Side-chain replacements in a minibinder against 3-dehydroquinate dehydratase

The target was 3-dehydroquinate dehydratase from Prochlorococcus marinus.

Target sequence: MDLLLINGPNLNLVGKREPSIYGSQTLEDIQEELLTLANELGANLKFFQSNSEGEMIDCIQNSVGSIDGILINAGAYTHTSIALRDALLGVAIPYVEVHLSNIYSREEFRHKSFLSDKALGLVCGFGANSYQLALEGIVSYLKRV

Starting minibinder: MENLKLDKDEEKALEAAEKHFEELLKENPDGVARAFKTKDGQLGQVYFPEPFDFMEDFKKRFQ

All structures and binding effects described here came from computation, not experiment.

1. The His20→Phe replacement was predicted to compromise affinity for the target. In the binder's first helix, histidine had rested against target Tyr104 and hydrogen-bonded to it and to Ser116. Phenylalanine touched target Ser116, Asp117 and Leu122, but its nonpolar ring made neither bond, which probably explained the loss. The starting design remained the running best.

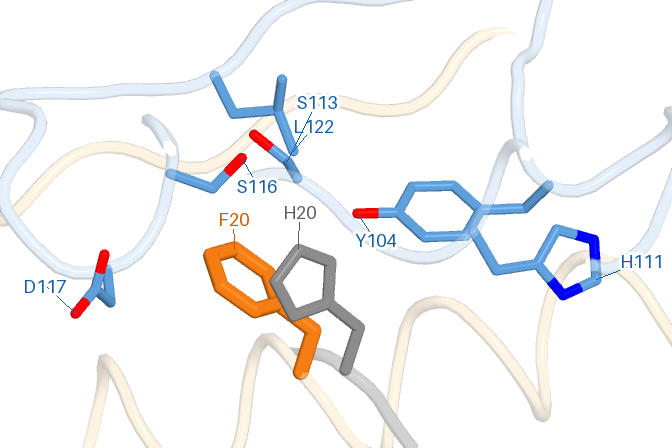
His20→Phe, with the old side chain in gray, the new one in orange, and target residues including Tyr104, Ser116 and Leu122 in blue. Here and below, any dashes link polar atoms that lie close in one sampled model; only those that persist from model to model count as bonds in the text.

2. When Ala17→His was introduced into the running best, modelled binding was weakened. Both side chains reached target Tyr104 from the first helix, but with histidine present, binder Phe21 lost its own contact with that tyrosine. The larger residue may have crowded this patch, and alanine stayed.

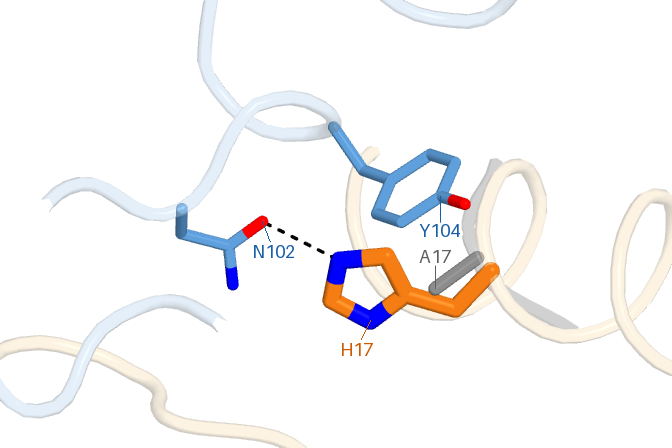
Ala17→His beside target Asn102 and Tyr104.

3. The computed effect of Phe54→Ala on binding was positive. From the second helix, phenylalanine had covered target Leu133, Glu136, Gly137 and Ser140, whereas alanine met only Glu136. However, binder Phe48 exchanged target Val123 for Val96 and Leu120, and binder Phe52 reached target Leu133. Removing one ring may have let its neighbors settle better. This design became the running best.

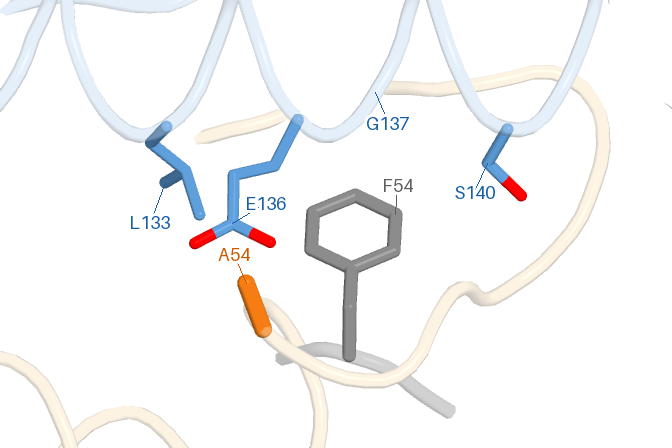
Phe54→Ala with target Leu133, Glu136, Gly137 and Ser140.

4. The binding prediction for Phe48→Tyr was a loss. On the second strand, tyrosine preserved the ring's contacts with target Val96, Leu120, Gly121 and Gly137 and added a hydrogen bond to the backbone of Ile138. That bond perhaps failed to repay the cost of moving a hydroxyl from water into a largely nonpolar pocket. Phenylalanine was retained.

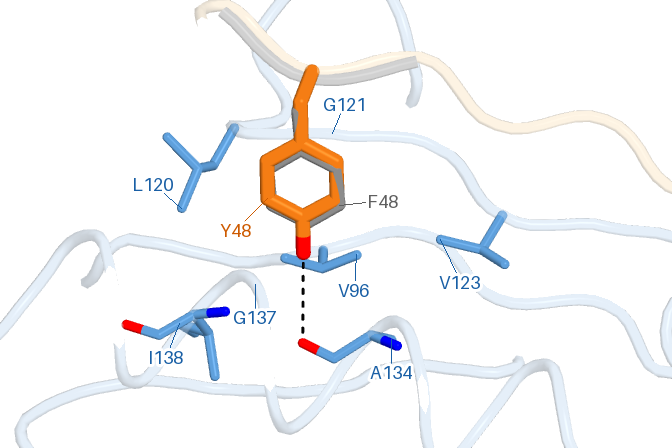
Phe48→Tyr among target residues including Val96, Leu120, Gly137 and Ile138.

5. The Ala16→Ile/Phe52→Glu pair lowered predicted affinity. In the first helix, isoleucine kept alanine's contact with target Tyr104 and added His111. In the binder's loop, glutamate made no lasting contact where phenylalanine had lain against target Leu133, Glu136 and Gly137. Losing that aromatic cover was a plausible cause, but the replacements were not tested separately. Neither was kept.

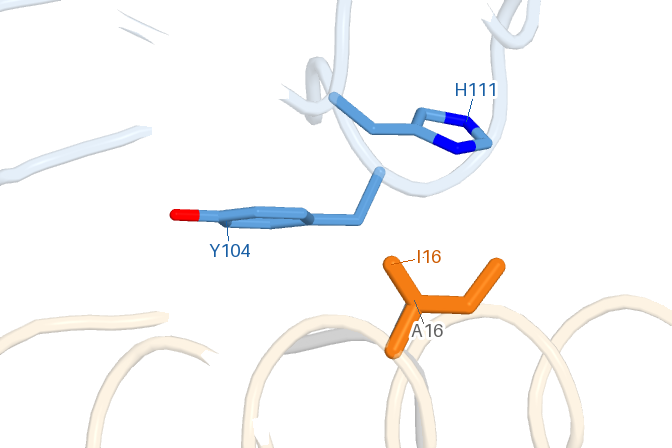
Ala16→Ile next to target Tyr104 and His111.

6. With Pro49→Ala in the running best, computed binding improved. This loop position still touched target Leu120 and now also formed a backbone hydrogen bond with it. Alanine has the amide hydrogen that proline lacks, so it probably extended the pairing between the binder's second strand and the target. The replacement was carried forward alongside Ala54.

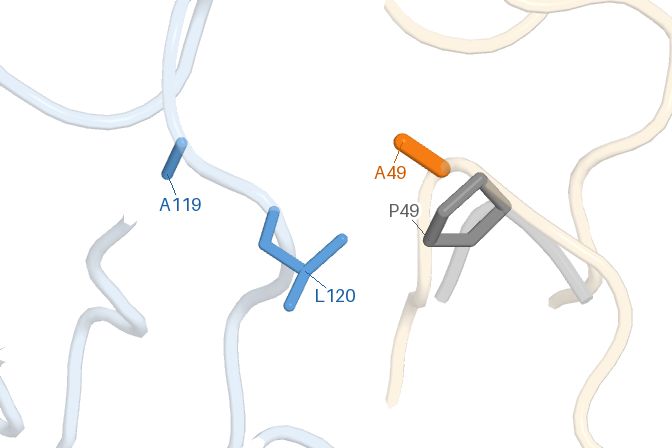
Pro49→Ala beside target Ala119 and Leu120.

7. The predicted effect of Asp7→Asn was neutral. Neither residue made a persistent target contact from this binder loop, so removing the charge presumably mattered little to the interface. The running best was unchanged.

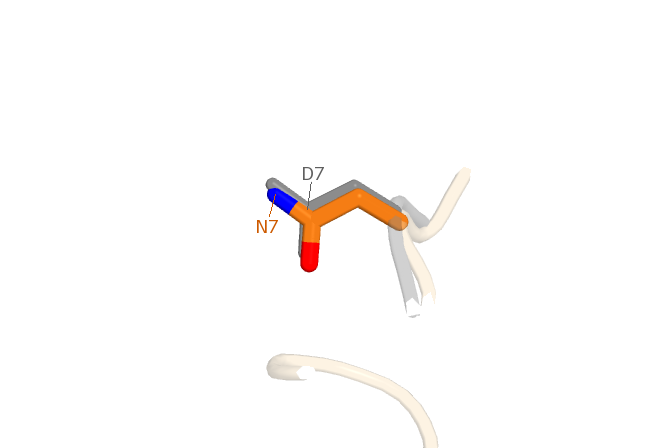
Asp7→Asn, with no target residue near enough to be drawn.

8. The modelled result for Ala17→Pro/Phe36→Met was a large loss of binding. Proline gave up alanine's contact with target Tyr104, and binder His20 lost its hydrogen bonds to target Tyr104 and Ser116. Methionine, on the first strand, met target Phe126 as phenylalanine had. Because proline interrupts helical hydrogen bonding, a disturbed first helix was the likelier explanation, though this design could not isolate it. Both replacements were dropped.

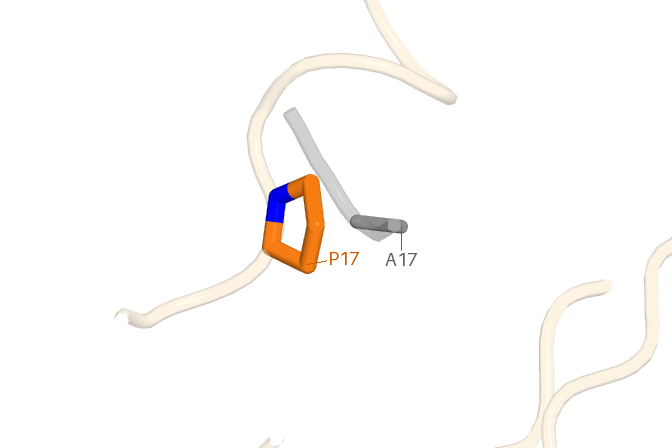
Ala17→Pro, with the old binder overlaid on the new pose and no target residue near enough to be drawn.

9. The Phe36→Glu replacement was predicted to spare affinity. Glutamate still lay against target Phe126, possibly through its methylene groups, suggesting that this contact did not require a ring. Elsewhere, binder Asp57 came near the similarly charged target Glu136 without an evident net penalty. The running best kept Phe36.

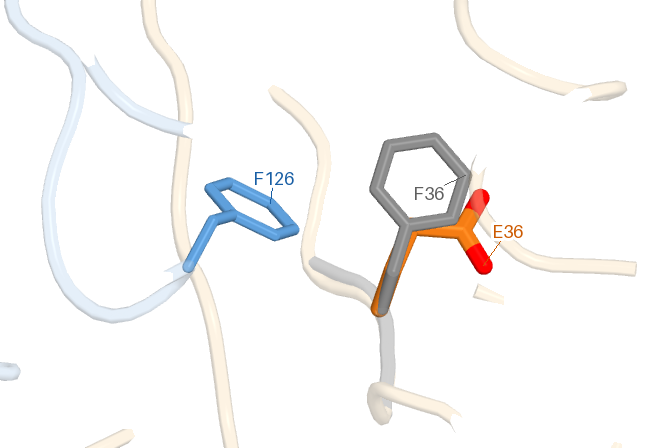
Phe36→Glu beside target Phe126.

10. When Ala13→Val was introduced, modelled binding was left essentially unchanged. Either residue touched target Tyr104 and Ser105 from the first helix. Binder Gln45 lost its hydrogen bond to target Asn102 but gained contact with Tyr104 and Cys124, changes that may have offset each other. Valine was not adopted.

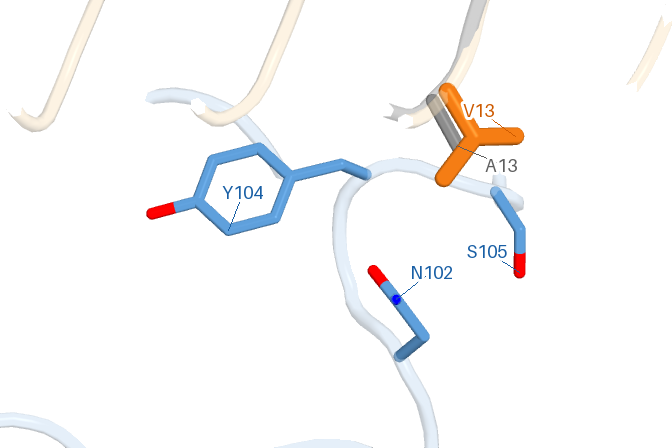
Ala13→Val with target Asn102, Tyr104 and Ser105.

11. The effect of Val46→Phe on computed binding was neutral. Valine on the second strand had contacted target Val123 and Leu133, and the ring reached Phe126 as well. This nonpolar patch apparently accepted a larger side chain without rewarding it, and valine stayed.

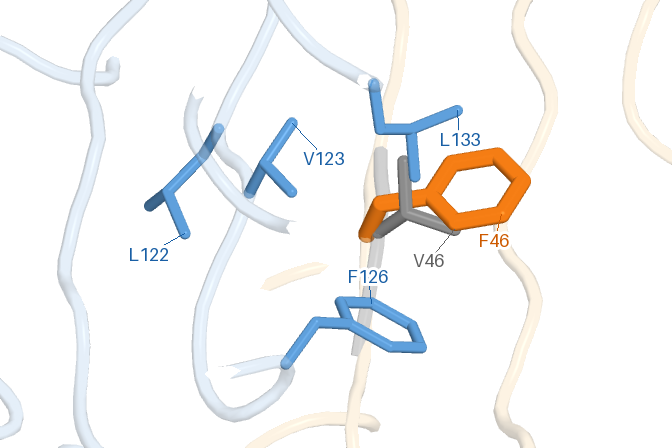
Val46→Phe with target Leu122, Val123, Phe126 and Leu133.

12. The binding prediction for Glu27→Ile/Gln42→Leu was a gain. In the first helix, glutamate had made no stable target contact, while isoleucine leaned against target Asp117. On the second strand, glutamine had only grazed target Gly125, and leucine was similarly loose against Gly125, Phe126 and Gly127. Removing a negative charge near the aspartate may have helped, but neither replacement was tried alone. Both entered the running best.

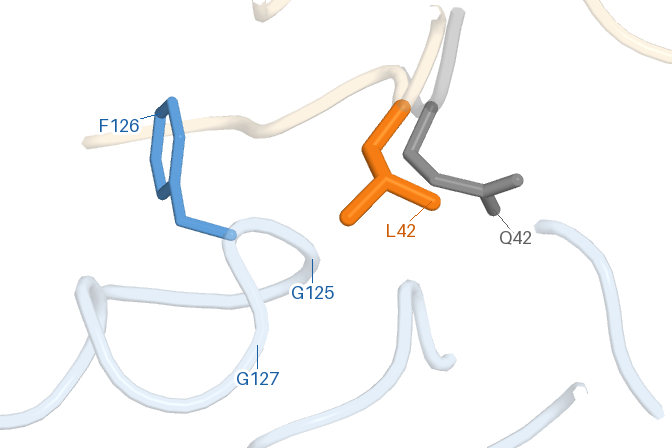
Gln42→Leu near target Gly125, Phe126 and Gly127.

13. The Phe36→Trp/Tyr47→Ser pair severely compromised predicted affinity. Tryptophan maintained the contact with target Phe126. Serine, on the second strand, kept the backbone hydrogen bond to target Leu122 but lost tyrosine's packing against Gly121 and Leu122. Binder Phe21 also parted from target Tyr104 and Leu122. The tyrosine ring may have supported this whole cluster, although harm from the bulky tryptophan could not be excluded. The pair was discarded.

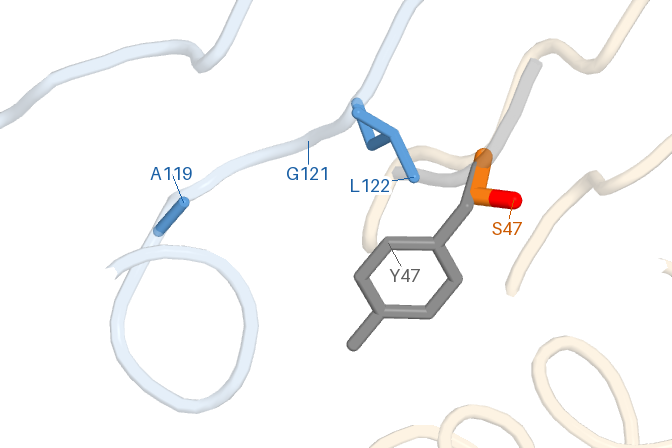
Tyr47→Ser beside target Ala119, Gly121 and Leu122.

14. When Phe48→Ile was placed in the running best, computed binding weakened. The ring had nestled among target Val96, Leu120, Gly121, Val123 and Gly137, whereas isoleucine merely brushed Leu120 and Gly121. Taken with the tyrosine result, this suggested that the pocket needed both the reach of a ring and a nonpolar tip. Phenylalanine again stayed.

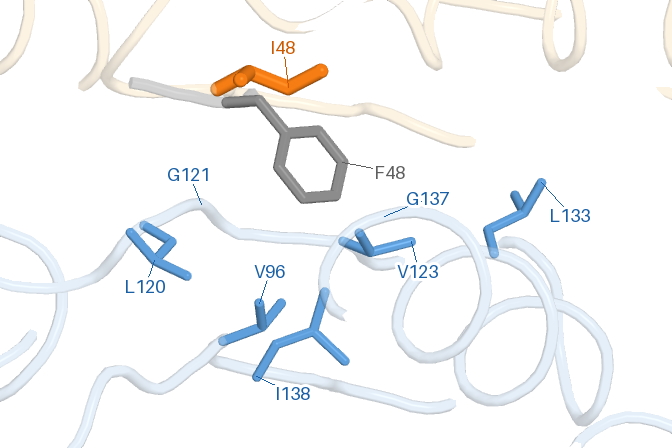
Phe48→Ile among target residues including Val96, Leu120, Gly121 and Val123.

15. The modelled effect of Leu42→Ala on binding was neutral. Leucine had skimmed target Gly125, Phe126 and Gly127, and alanine skimmed only Gly125. Leucine thus seemed dispensable, pointing to binder Ile27 as the main source of the gain in design 12. The running best retained Leu42.

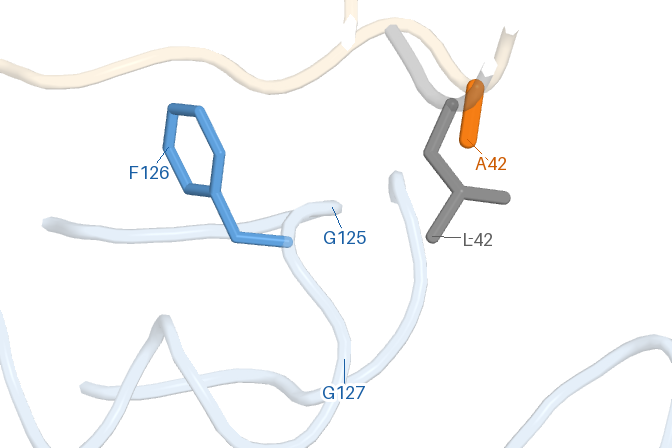
Leu42→Ala near target Gly125, Phe126 and Gly127.

16. The binding prediction for Phe36→Tyr was no change. Tyrosine sat against target Phe126, as phenylalanine had. The added hydroxyl appeared harmless here, consistent with this position's tolerance of glutamate, but it was not carried forward.

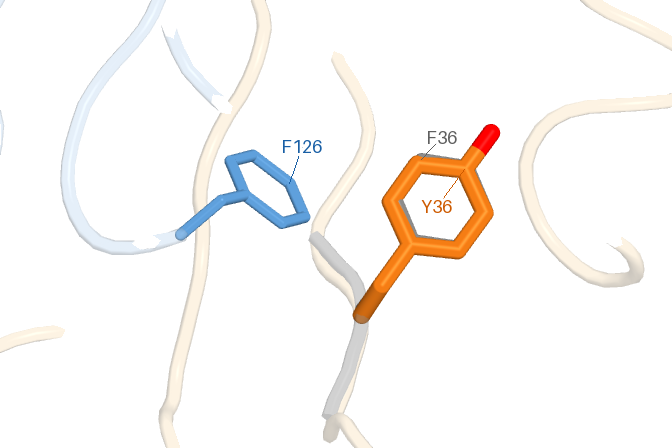
Phe36→Tyr beside target Phe126.

The best design overall was design 12, which carried Glu27→Ile/Gln42→Leu/Pro49→Ala/Phe54→Ala. It was predicted to bind far better than the starting minibinder, and its interface was modelled with confidence.

Final sequence: MENLKLDKDEEKALEAAEKHFEELLKINPDGVARAFKTKDGLLGQVYFAEPFDAMEDFKKRFQ

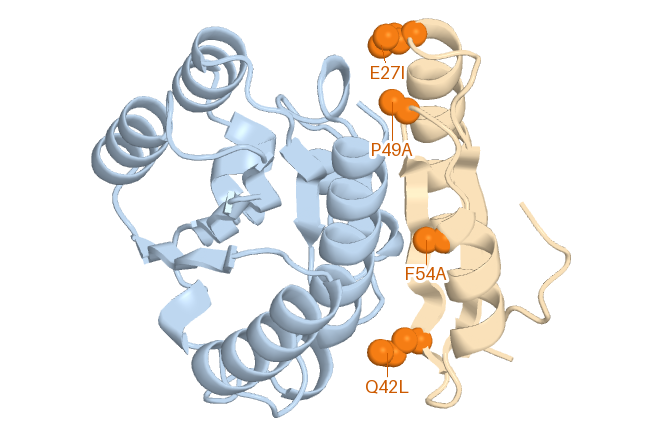
The final complex, with the target in pale blue, the binder in pale orange and the side chains that differ from the start as orange spheres.

The predictions favored a binder whose second strand and following loop paired with the target backbone, joining binder Gln45, Tyr47 and Ala49 to target Cys124, Leu122 and Leu120, respectively. Position 49 did better with a backbone hydrogen bond donor than with proline. Binder Phe48 suited the pocket around target Val96 and Gly137 better than tyrosine or isoleucine did. The rings of binder Tyr47 and Phe52 also seemed worth keeping, though that evidence came from paired replacements.

Along the binder's first helix, the models favored a small residue at 17, a hydrogen-bonding histidine at 20 facing target Tyr104 and Ser116, and probably a nonpolar residue at 27 beside target Asp117. In the second helix, position 54 did better with alanine than with phenylalanine. Binder positions 7, 13, 36, 42 and 46 tolerated the single replacements tried. The changes to avoid were those that crowded or risked kinking the first helix, removed its hydrogen bonds to the target, or left the nonpolar pocket underfilled or holding a hydroxyl.